# Antibody substitutions at the surface of a 2Fe-2S ferredoxin-type protein

A lone tyrosine is the only aromatic residue in a lysine-rich site on the target, a 2Fe-2S ferredoxin-type domain-containing protein from Bacillales. The binder is an antibody Fv.

Target sequence: MGLVQNQNKLEIQPIKGKLLLDAALQQGQDLKFKCRKGTCGVCTVKIEEGASHLHPPNDKEKKKLKMALNQGYRLACQSMIQ

Starting Fv: VH: QVQLQESGPGLVKPSETLSLTCTVSGGSVSDGSADWGWIRQPPGKGLEWIGSIYNRESTDYNPSLKSRVTISVDTSKNQFSLKMNSMTAADTAVYYCARIDGYEISGPRFHFVDALAYWGQGTLVTVSS VL: QSALTQPPSVSGAPGQRVAISCTGSSAVDLEIFPVHWYQQLPRTAPKLLIYGNSYRPSGVPDRFSGSQSGTSASLVITGLQPEDEADYFCQSDDEDLDAPVFGTGTKVTVL

A model of the two together, with the target as the first chain:
Amino acid sequence: MGLVQNQNKLEIQPIKGKLLLDAALQQGQDLKFKCRKGTCGVCTVKIEEGASHLHPPNDKEKKKLKMALNQGYRLACQSMIQ
Amino acid sequence: QVQLQESGPGLVKPSETLSLTCTVSGGSVSDGSADWGWIRQPPGKGLEWIGSIYNRESTDYNPSLKSRVTISVDTSKNQFSLKMNSMTAADTAVYYCARIDGYEISGPRFHFVDALAYWGQGTLVTVSS
Amino acid sequence: QSALTQPPSVSGAPGQRVAISCTGSSAVDLEIFPVHWYQQLPRTAPKLLIYGNSYRPSGVPDRFSGSQSGTSASLVITGLQPEDEADYFCQSDDEDLDAPVFGTGTKVTVL
Repeated sequence: MGLVQNQNKLEIQPIKGKLLLDAALQQGQDLKFKCRKGTCGVCTVKIEEGASHLHPPNDKEKKKLKMALNQGYRLACQSMIQ
Repeated sequence: QVQLQESGPGLVKPSETLSLTCTVSGGSVSDGSADWGWIRQPPGKGLEWIGSIYNRESTDYNPSLKSRVTISVDTSKNQFSLKMNSMTAADTAVYYCARIDGYEISGPRFHFVDALAYWGQGTLVTVSS
Repeated sequence: QSALTQPPSVSGAPGQRVAISCTGSSAVDLEIFPVHWYQQLPRTAPKLLIYGNSYRPSGVPDRFSGSQSGTSASLVITGLQPEDEADYFCQSDDEDLDAPVFGTGTKVTVL
């Protein structure tokens, strides 16, 4: 999966059943985050490749990102890999 | 130009239910880029968030009020509403409805922020025996 | 125990500079969450003045500015005018409640 955060490109192998954030950290990727609760938005990433590996946005992502979801943005701390 | 107008009773008896409606003009309550909120202000005091509704049906409530608050949307009338059960004298306040807008910003920590962009004029609700 | 603390009042003469502080807490970490500011003129509804720490909505004069550093945020009014006499509220988010919280409010008096 290809992601972008703050102009930094990240590449992550999808791991079924893991949160995107946890998979990124386990694979040594420098993904910025703080709250892990879907409230602060620091973990926002744009999905460049592999969006089909993620479950649909949850309610916290819908509340925080709204129309940005249509531009491929997700909260890494809330996105579950399927 | 979005405008918001509260309507409802100015006087409520203790233990009764408050029902307020906010009529939206110049925009749609179904706008996917906006949330809709209720805020109150006791006379001479500060502001308290009551709750918000987004995606027409998803709600967030102030935990201190959650057990007695319901917010809903009526898309056919372009309105959203507040219902608050078991009113007491402590609930006497000016009640505001508001539109919550999202802003895309450039910054190292934030891409999107939400703020209370448009407010109704407010309606005083007095709870009196 | 307010989650966002503001001074009760500040005052200045016309043309002067005033600053209003907004201090967070452990639950309302201003390094994580943005600060917004609202102006409430007497007997009126609040009006959005600053969003995202420092951004001004269209129609807000540039003599109003916002900043955030550490656990504190500040609203600065330069060239203070009589019409600036109002209550000012900061607002941010409580991380644990996932909810907006308002500051205690500051009355600005123009002397």

All structures and outcomes are computed by a predictive model, and none is measured. Binder residues are marked heavy or light, and all others belong to the target. Numbering is sequential along each chain. Each design is made from, and compared with, the parent sequence, meaning the best so far.

## 1. Heavy p.Gly102Asn + light p.Asp29Asn

Neither heavy Gly102 in CDR-H3 nor light Asp29 in CDR-L1 contacts the target steadily. The design ranks worse and is dropped. Its placement is uncertain, so contacts cannot explain the result or separate the substitutions.

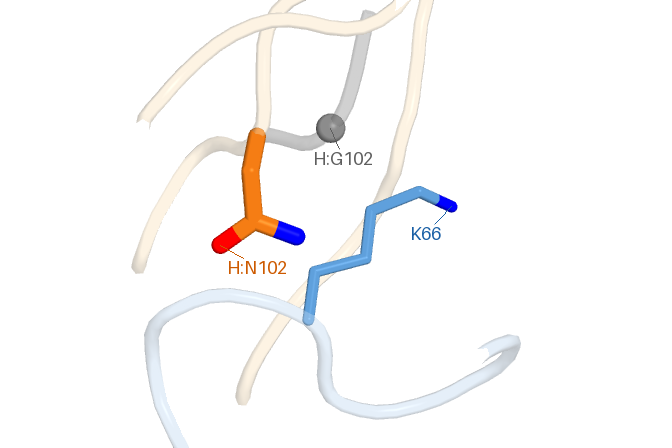
Heavy p.Gly102Asn near Lys66, with the old residue gray, the new one orange and the target blue. These views use one predicted model apiece and draw its polar contacts as dashes; a bond that most other predictions lack is treated as absent in the text.

## 2. Light p.Phe33Ser

Light Phe33 in CDR-L1 rests against loop residues Thr39 and Cys40. Serine is predicted to be deleterious, and the parent sequence stands. No reliable complex emerges, perhaps because serine is too small to cover this loop.

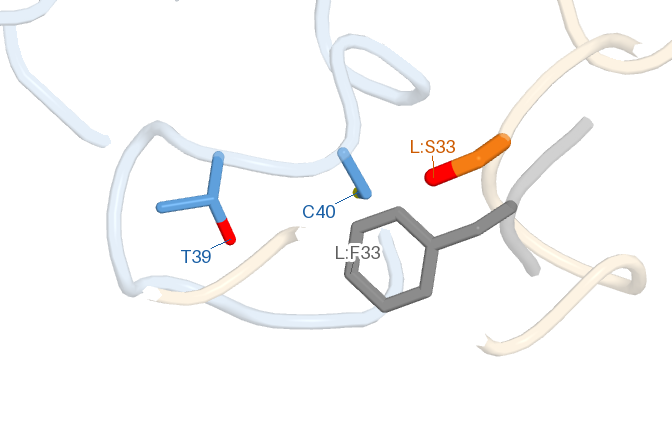
Light p.Phe33Ser beside Thr39 and Cys40.

## 3. Light p.Ile32Phe

Light Ile32 in CDR-L1 lies against Lys34 and Cys40. The substitution is computed to be favorable and is carried forward. Phenylalanine retains only the Lys34 packing, while light Glu95 gains a salt bridge to Lys34 and a backbone hydrogen bond to Thr39. The ring may steady the lysine's hydrocarbon stem, presenting its charged tip to the glutamate.

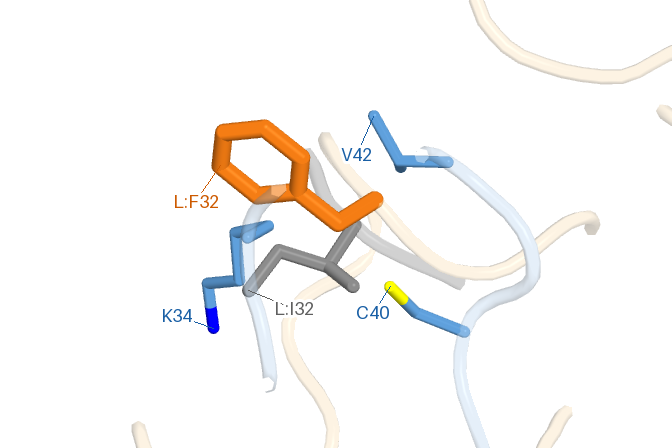
Light p.Ile32Phe with Lys34, Cys40 and Val42.

## 4. Heavy p.Ser33Arg

Heavy Ser33 in CDR-H1 contacts Met67. Arginine is predicted to be neutral and is not adopted. It meets the same methionine, and its charge apparently finds no partner.

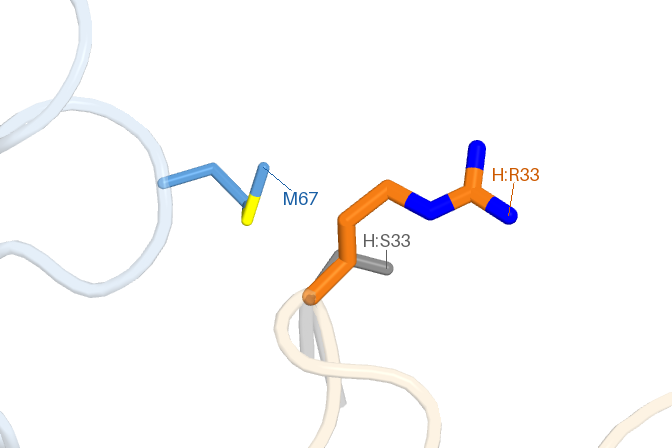
Heavy p.Ser33Arg next to Met67.

## 5. Light p.Phe33Ser

Serine again replaces the ring that covers Thr39 and Cys40, now with light Phe32 alongside. This design ranks far worse and is discarded. The model cannot place it confidently, suggesting that the neighboring phenylalanine does not compensate for the missing ring.

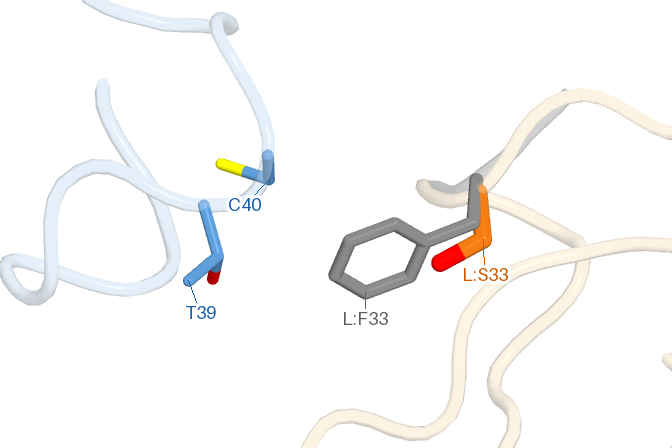
Light p.Phe33Ser laid onto the earlier design's pose, with Thr39 and Cys40.

## 6. Heavy p.Arg109Leu + light p.Phe33Tyr

Heavy Arg109 in CDR-H3 grazes Gly41 and Val42, while light Phe33 sits against Thr39 and Cys40. The predicted effect is positive, and both substitutions enter the parent sequence. Leucine brushes Asn6, Gly41 and Val42, tyrosine preserves the ring's packing, and light Glu95 loses its backbone hydrogen bond to Thr39. Removing a positive charge near a basic surface could help, as could adding a hydroxyl beside a polar loop, but neither contribution is isolated.

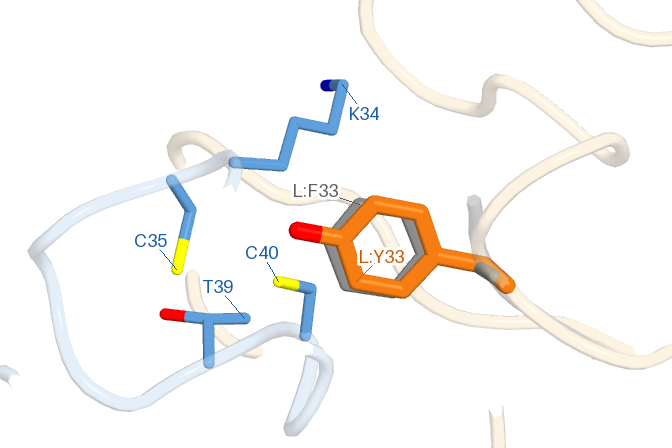
Light p.Phe33Tyr with Lys34, Cys35, Thr39 and Cys40.

## 7. Heavy p.Gly102Leu

Heavy Gly102 now makes slight contact with Lys66. With leucine the ranking is essentially unchanged, so glycine stays. Leucine lies against Leu65 and Lys66, heavy Phe110 reaches Val42, and heavy His111 gains packing and a hydrogen bond with Tyr73. Why these added contacts bring no advantage is unclear.

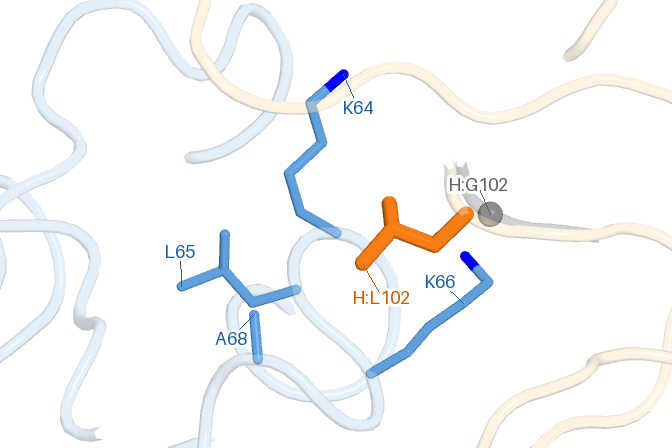
Heavy p.Gly102Leu among Lys64, Leu65, Lys66 and Ala68.

## 8. Heavy p.Asn55Leu

Heavy Asn55 in CDR-H2 only skims Lys62. The leucine design is a better predicted binder and becomes the parent sequence. The new side chain settles against Lys62 and Lys66, whose hydrocarbon stems probably suit a nonpolar neighbor better than a polar amide.

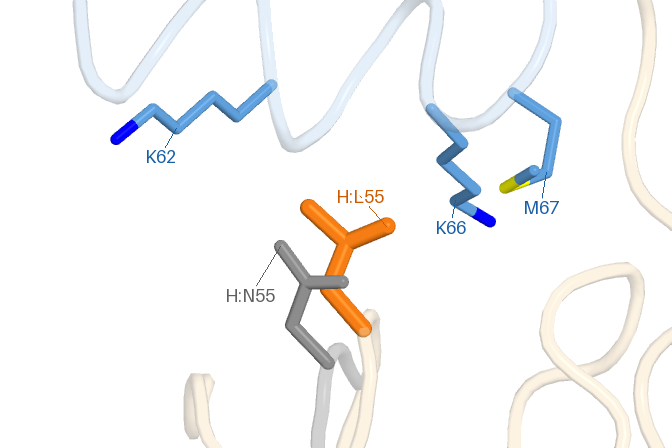
Heavy p.Asn55Leu with Lys62, Lys66 and Met67, the old binder laid onto the new pose.

## 9. Light p.Phe32Gly + light p.Asp94Ser

Light Phe32 leans on Lys34, whereas light Asp94 in CDR-L3 has no stable target contact. The pair is computed to be strongly unfavorable and is rejected. Glycine only grazes Cys40 and Val42, serine makes no steady contact, and Lys34 switches its salt bridge from light Glu95 to light Asp29. Loss of the ring is a plausible cause, although an indirect effect of the serine cannot be excluded.

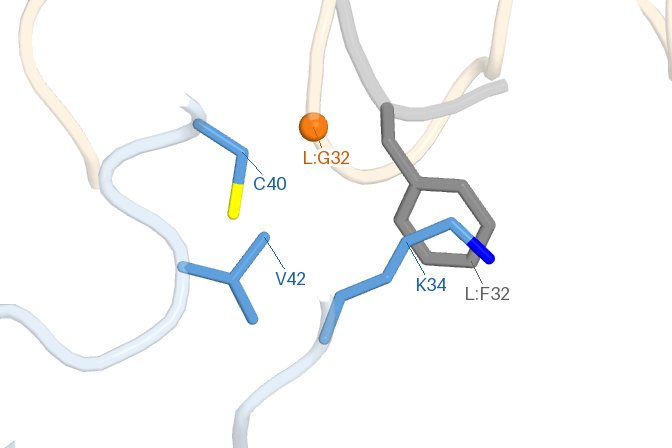
Light p.Phe32Gly with Lys34, Cys40 and Val42.

## 10. Heavy p.Phe112His + light p.Tyr33Trp

Heavy Phe112 in CDR-H3 occupies a patch formed by Thr44, Leu65, Ala68 and Tyr73, and light Tyr33 covers Thr39 and Cys40. The predicted effect is strongly negative, and neither substitution is kept. The complex has no dependable geometry. Histidine may be too polar for its largely hydrophobic patch, tryptophan too bulky for the loop, or both.

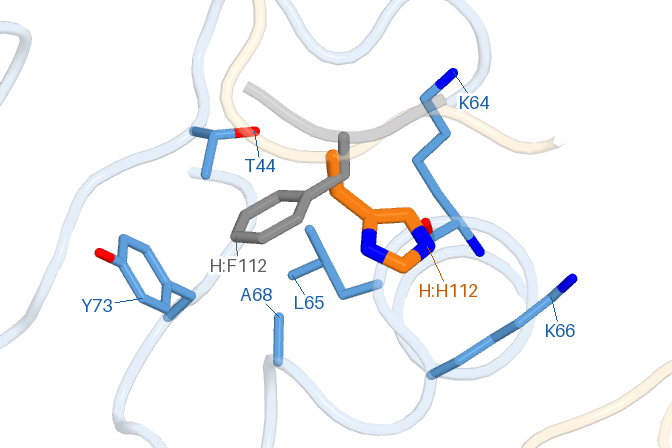
Heavy p.Phe112His with target residues including Thr44, Leu65, Ala68 and Tyr73.

## 11. Heavy p.Asp35Ser

Heavy Asp35 in CDR-H1 lies against Lys66 and forms a salt bridge with it. The design ranks better, and serine is retained. It scarcely reaches Lys66, so the contacts do not explain the gain. Heavy Asp114 also pairs with this lysine, which may make another carboxylate redundant and costly to bury.

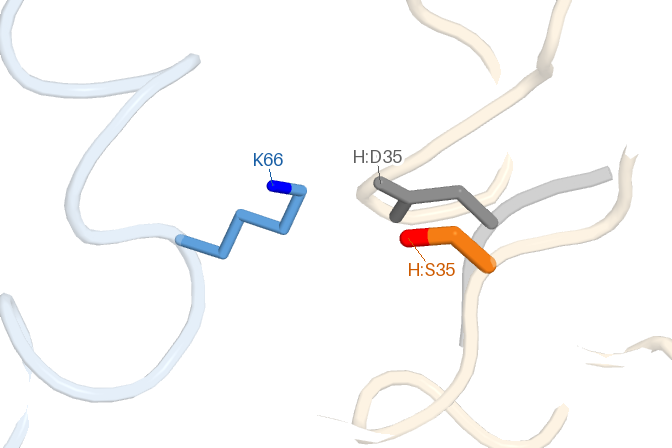
Heavy p.Asp35Ser beside Lys66.

## 12. Light p.Asp98Thr

Light Asp98 in CDR-L3 contacts Thr39 and Lys63, forms salt bridges with Lys60 and Lys63, and makes a backbone hydrogen bond to Lys63. Threonine yields a much poorer predicted binder and is set aside. Of those contacts, only Thr39 remains. Heavy Leu55 also loses Lys62 and Lys66, and light Glu95 loses a salt bridge to Lys37. The negative charge probably anchors the wider interface.

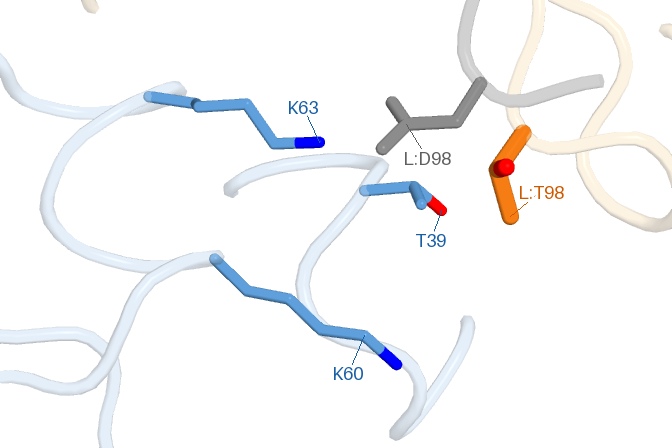
Light p.Asp98Thr with Thr39, Lys60 and Lys63.

## 13. Heavy p.Gly32Leu

Heavy Gly32 in CDR-H1 is in marginal contact with Met67. The predicted effect is neutral, leaving the parent sequence unchanged. Leucine meets the methionine more fully, but extra bulk here seems to add little, as at heavy position 33.

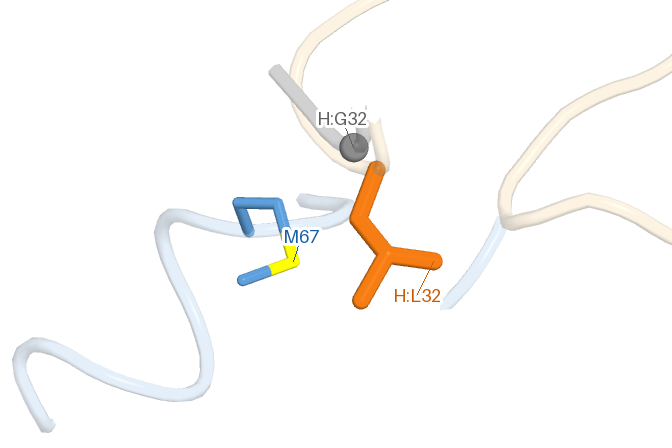
Heavy p.Gly32Leu next to Met67.

## 14. Light p.Asp98Arg

This substitution reverses the charge of light Asp98, the salt-bridge partner of Lys60 and Lys63. It is predicted to be highly deleterious, and aspartate stays. Arginine keeps the Thr39 contact but places positive charge near Lys60. Heavy Leu55 loses Lys66, and light Asp96 loses its salt bridge to Lys37. Since threonine also fares badly, the missing carboxylate is the likely shared cause, with repulsion possibly contributing here.

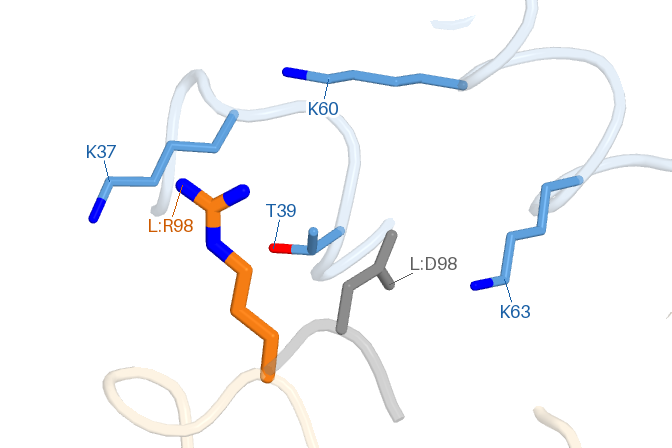
Light p.Asp98Arg with Lys37, Thr39, Lys60 and Lys63.

## 15. Heavy p.Leu55Arg

Heavy Leu55 nestles against Lys62, Lys66 and Met67. Arginine is computed to be unfavorable and is not carried forward. It merely brushes Met67. Heavy Ser58 gains contact with Lys63, but light Tyr33 loses a hydrogen bond to Thr39, and light Glu95 and light Asp96 lose their salt bridges to Lys37. Like asparagine, arginine appears less suited than leucine to the lysine stems, and its charge may also be repelled.

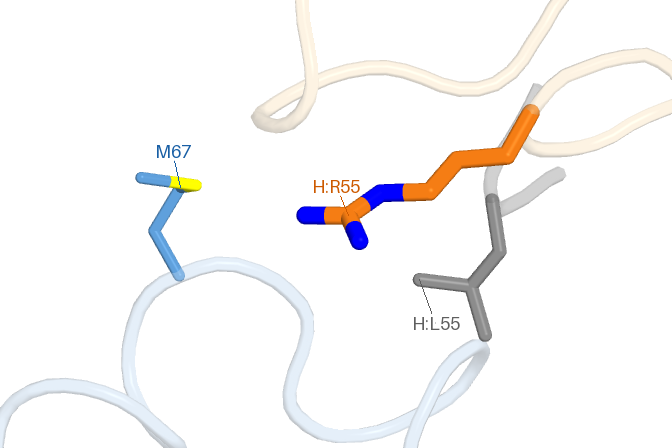
Heavy p.Leu55Arg near Met67, the old binder laid onto the new pose.

## The resulting sequence

Design 11 is the best overall and ranks far better than the start. It carries heavy p.Asp35Ser + p.Asn55Leu + p.Arg109Leu and light p.Ile32Phe + p.Phe33Tyr, and its interface is modelled with confidence.

Final Fv: VH: QVQLQESGPGLVKPSETLSLTCTVSGGSVSDGSASWGWIRQPPGKGLEWIGSIYLRESTDYNPSLKSRVTISVDTSKNQFSLKMNSMTAADTAVYYCARIDGYEISGPLFHFVDALAYWGQGTLVTVSS VL: QSALTQPPSVSGAPGQRVAISCTGSSAVDLEFYPVHWYQQLPRTAPKLLIYGNSYRPSGVPDRFSGSQSGTSASLVITGLQPEDEADYFCQSDDEDLDAPVFGTGTKVTVL

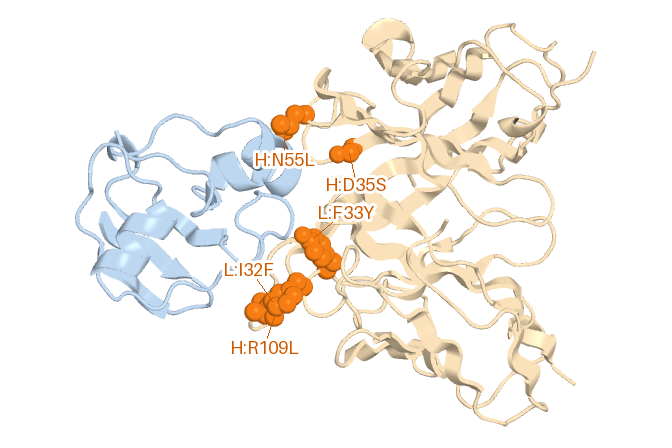
The final complex, with the target pale blue, the binder pale orange and side chains that differ from the start as orange spheres.

## What the predictions favor

The predictions favor acidic side chains at the lysine tips and nonpolar ones along their stems. Light Asp98, facing Lys60 and Lys63, is the best-supported acid. Light Glu95 (Lys34, Lys37), light Asp96 (Lys37), heavy Asp60 (Lys63) and heavy Asp114 (Lys66) also form modelled salt bridges but are untested. For packing against the lysines, light position 32 favors phenylalanine and heavy position 55 leucine.

Light position 33 favors a ring the size of phenylalanine or tyrosine, and the final tyrosine hydrogen-bonds to Thr39 and the Cys40 backbone. Heavy Phe112 fills the patch beside Tyr73 and appears worth keeping, although it is varied only in combination.

The predictions argue against removing the CDR-L1 rings, losing the charge at light position 98, or placing arginine among the lysines. Contacts alone are an incomplete guide: added bulk at heavy positions 32, 33 and 102 is predicted to be neutral, and heavy position 35 favors serine over a salt-bridging aspartate.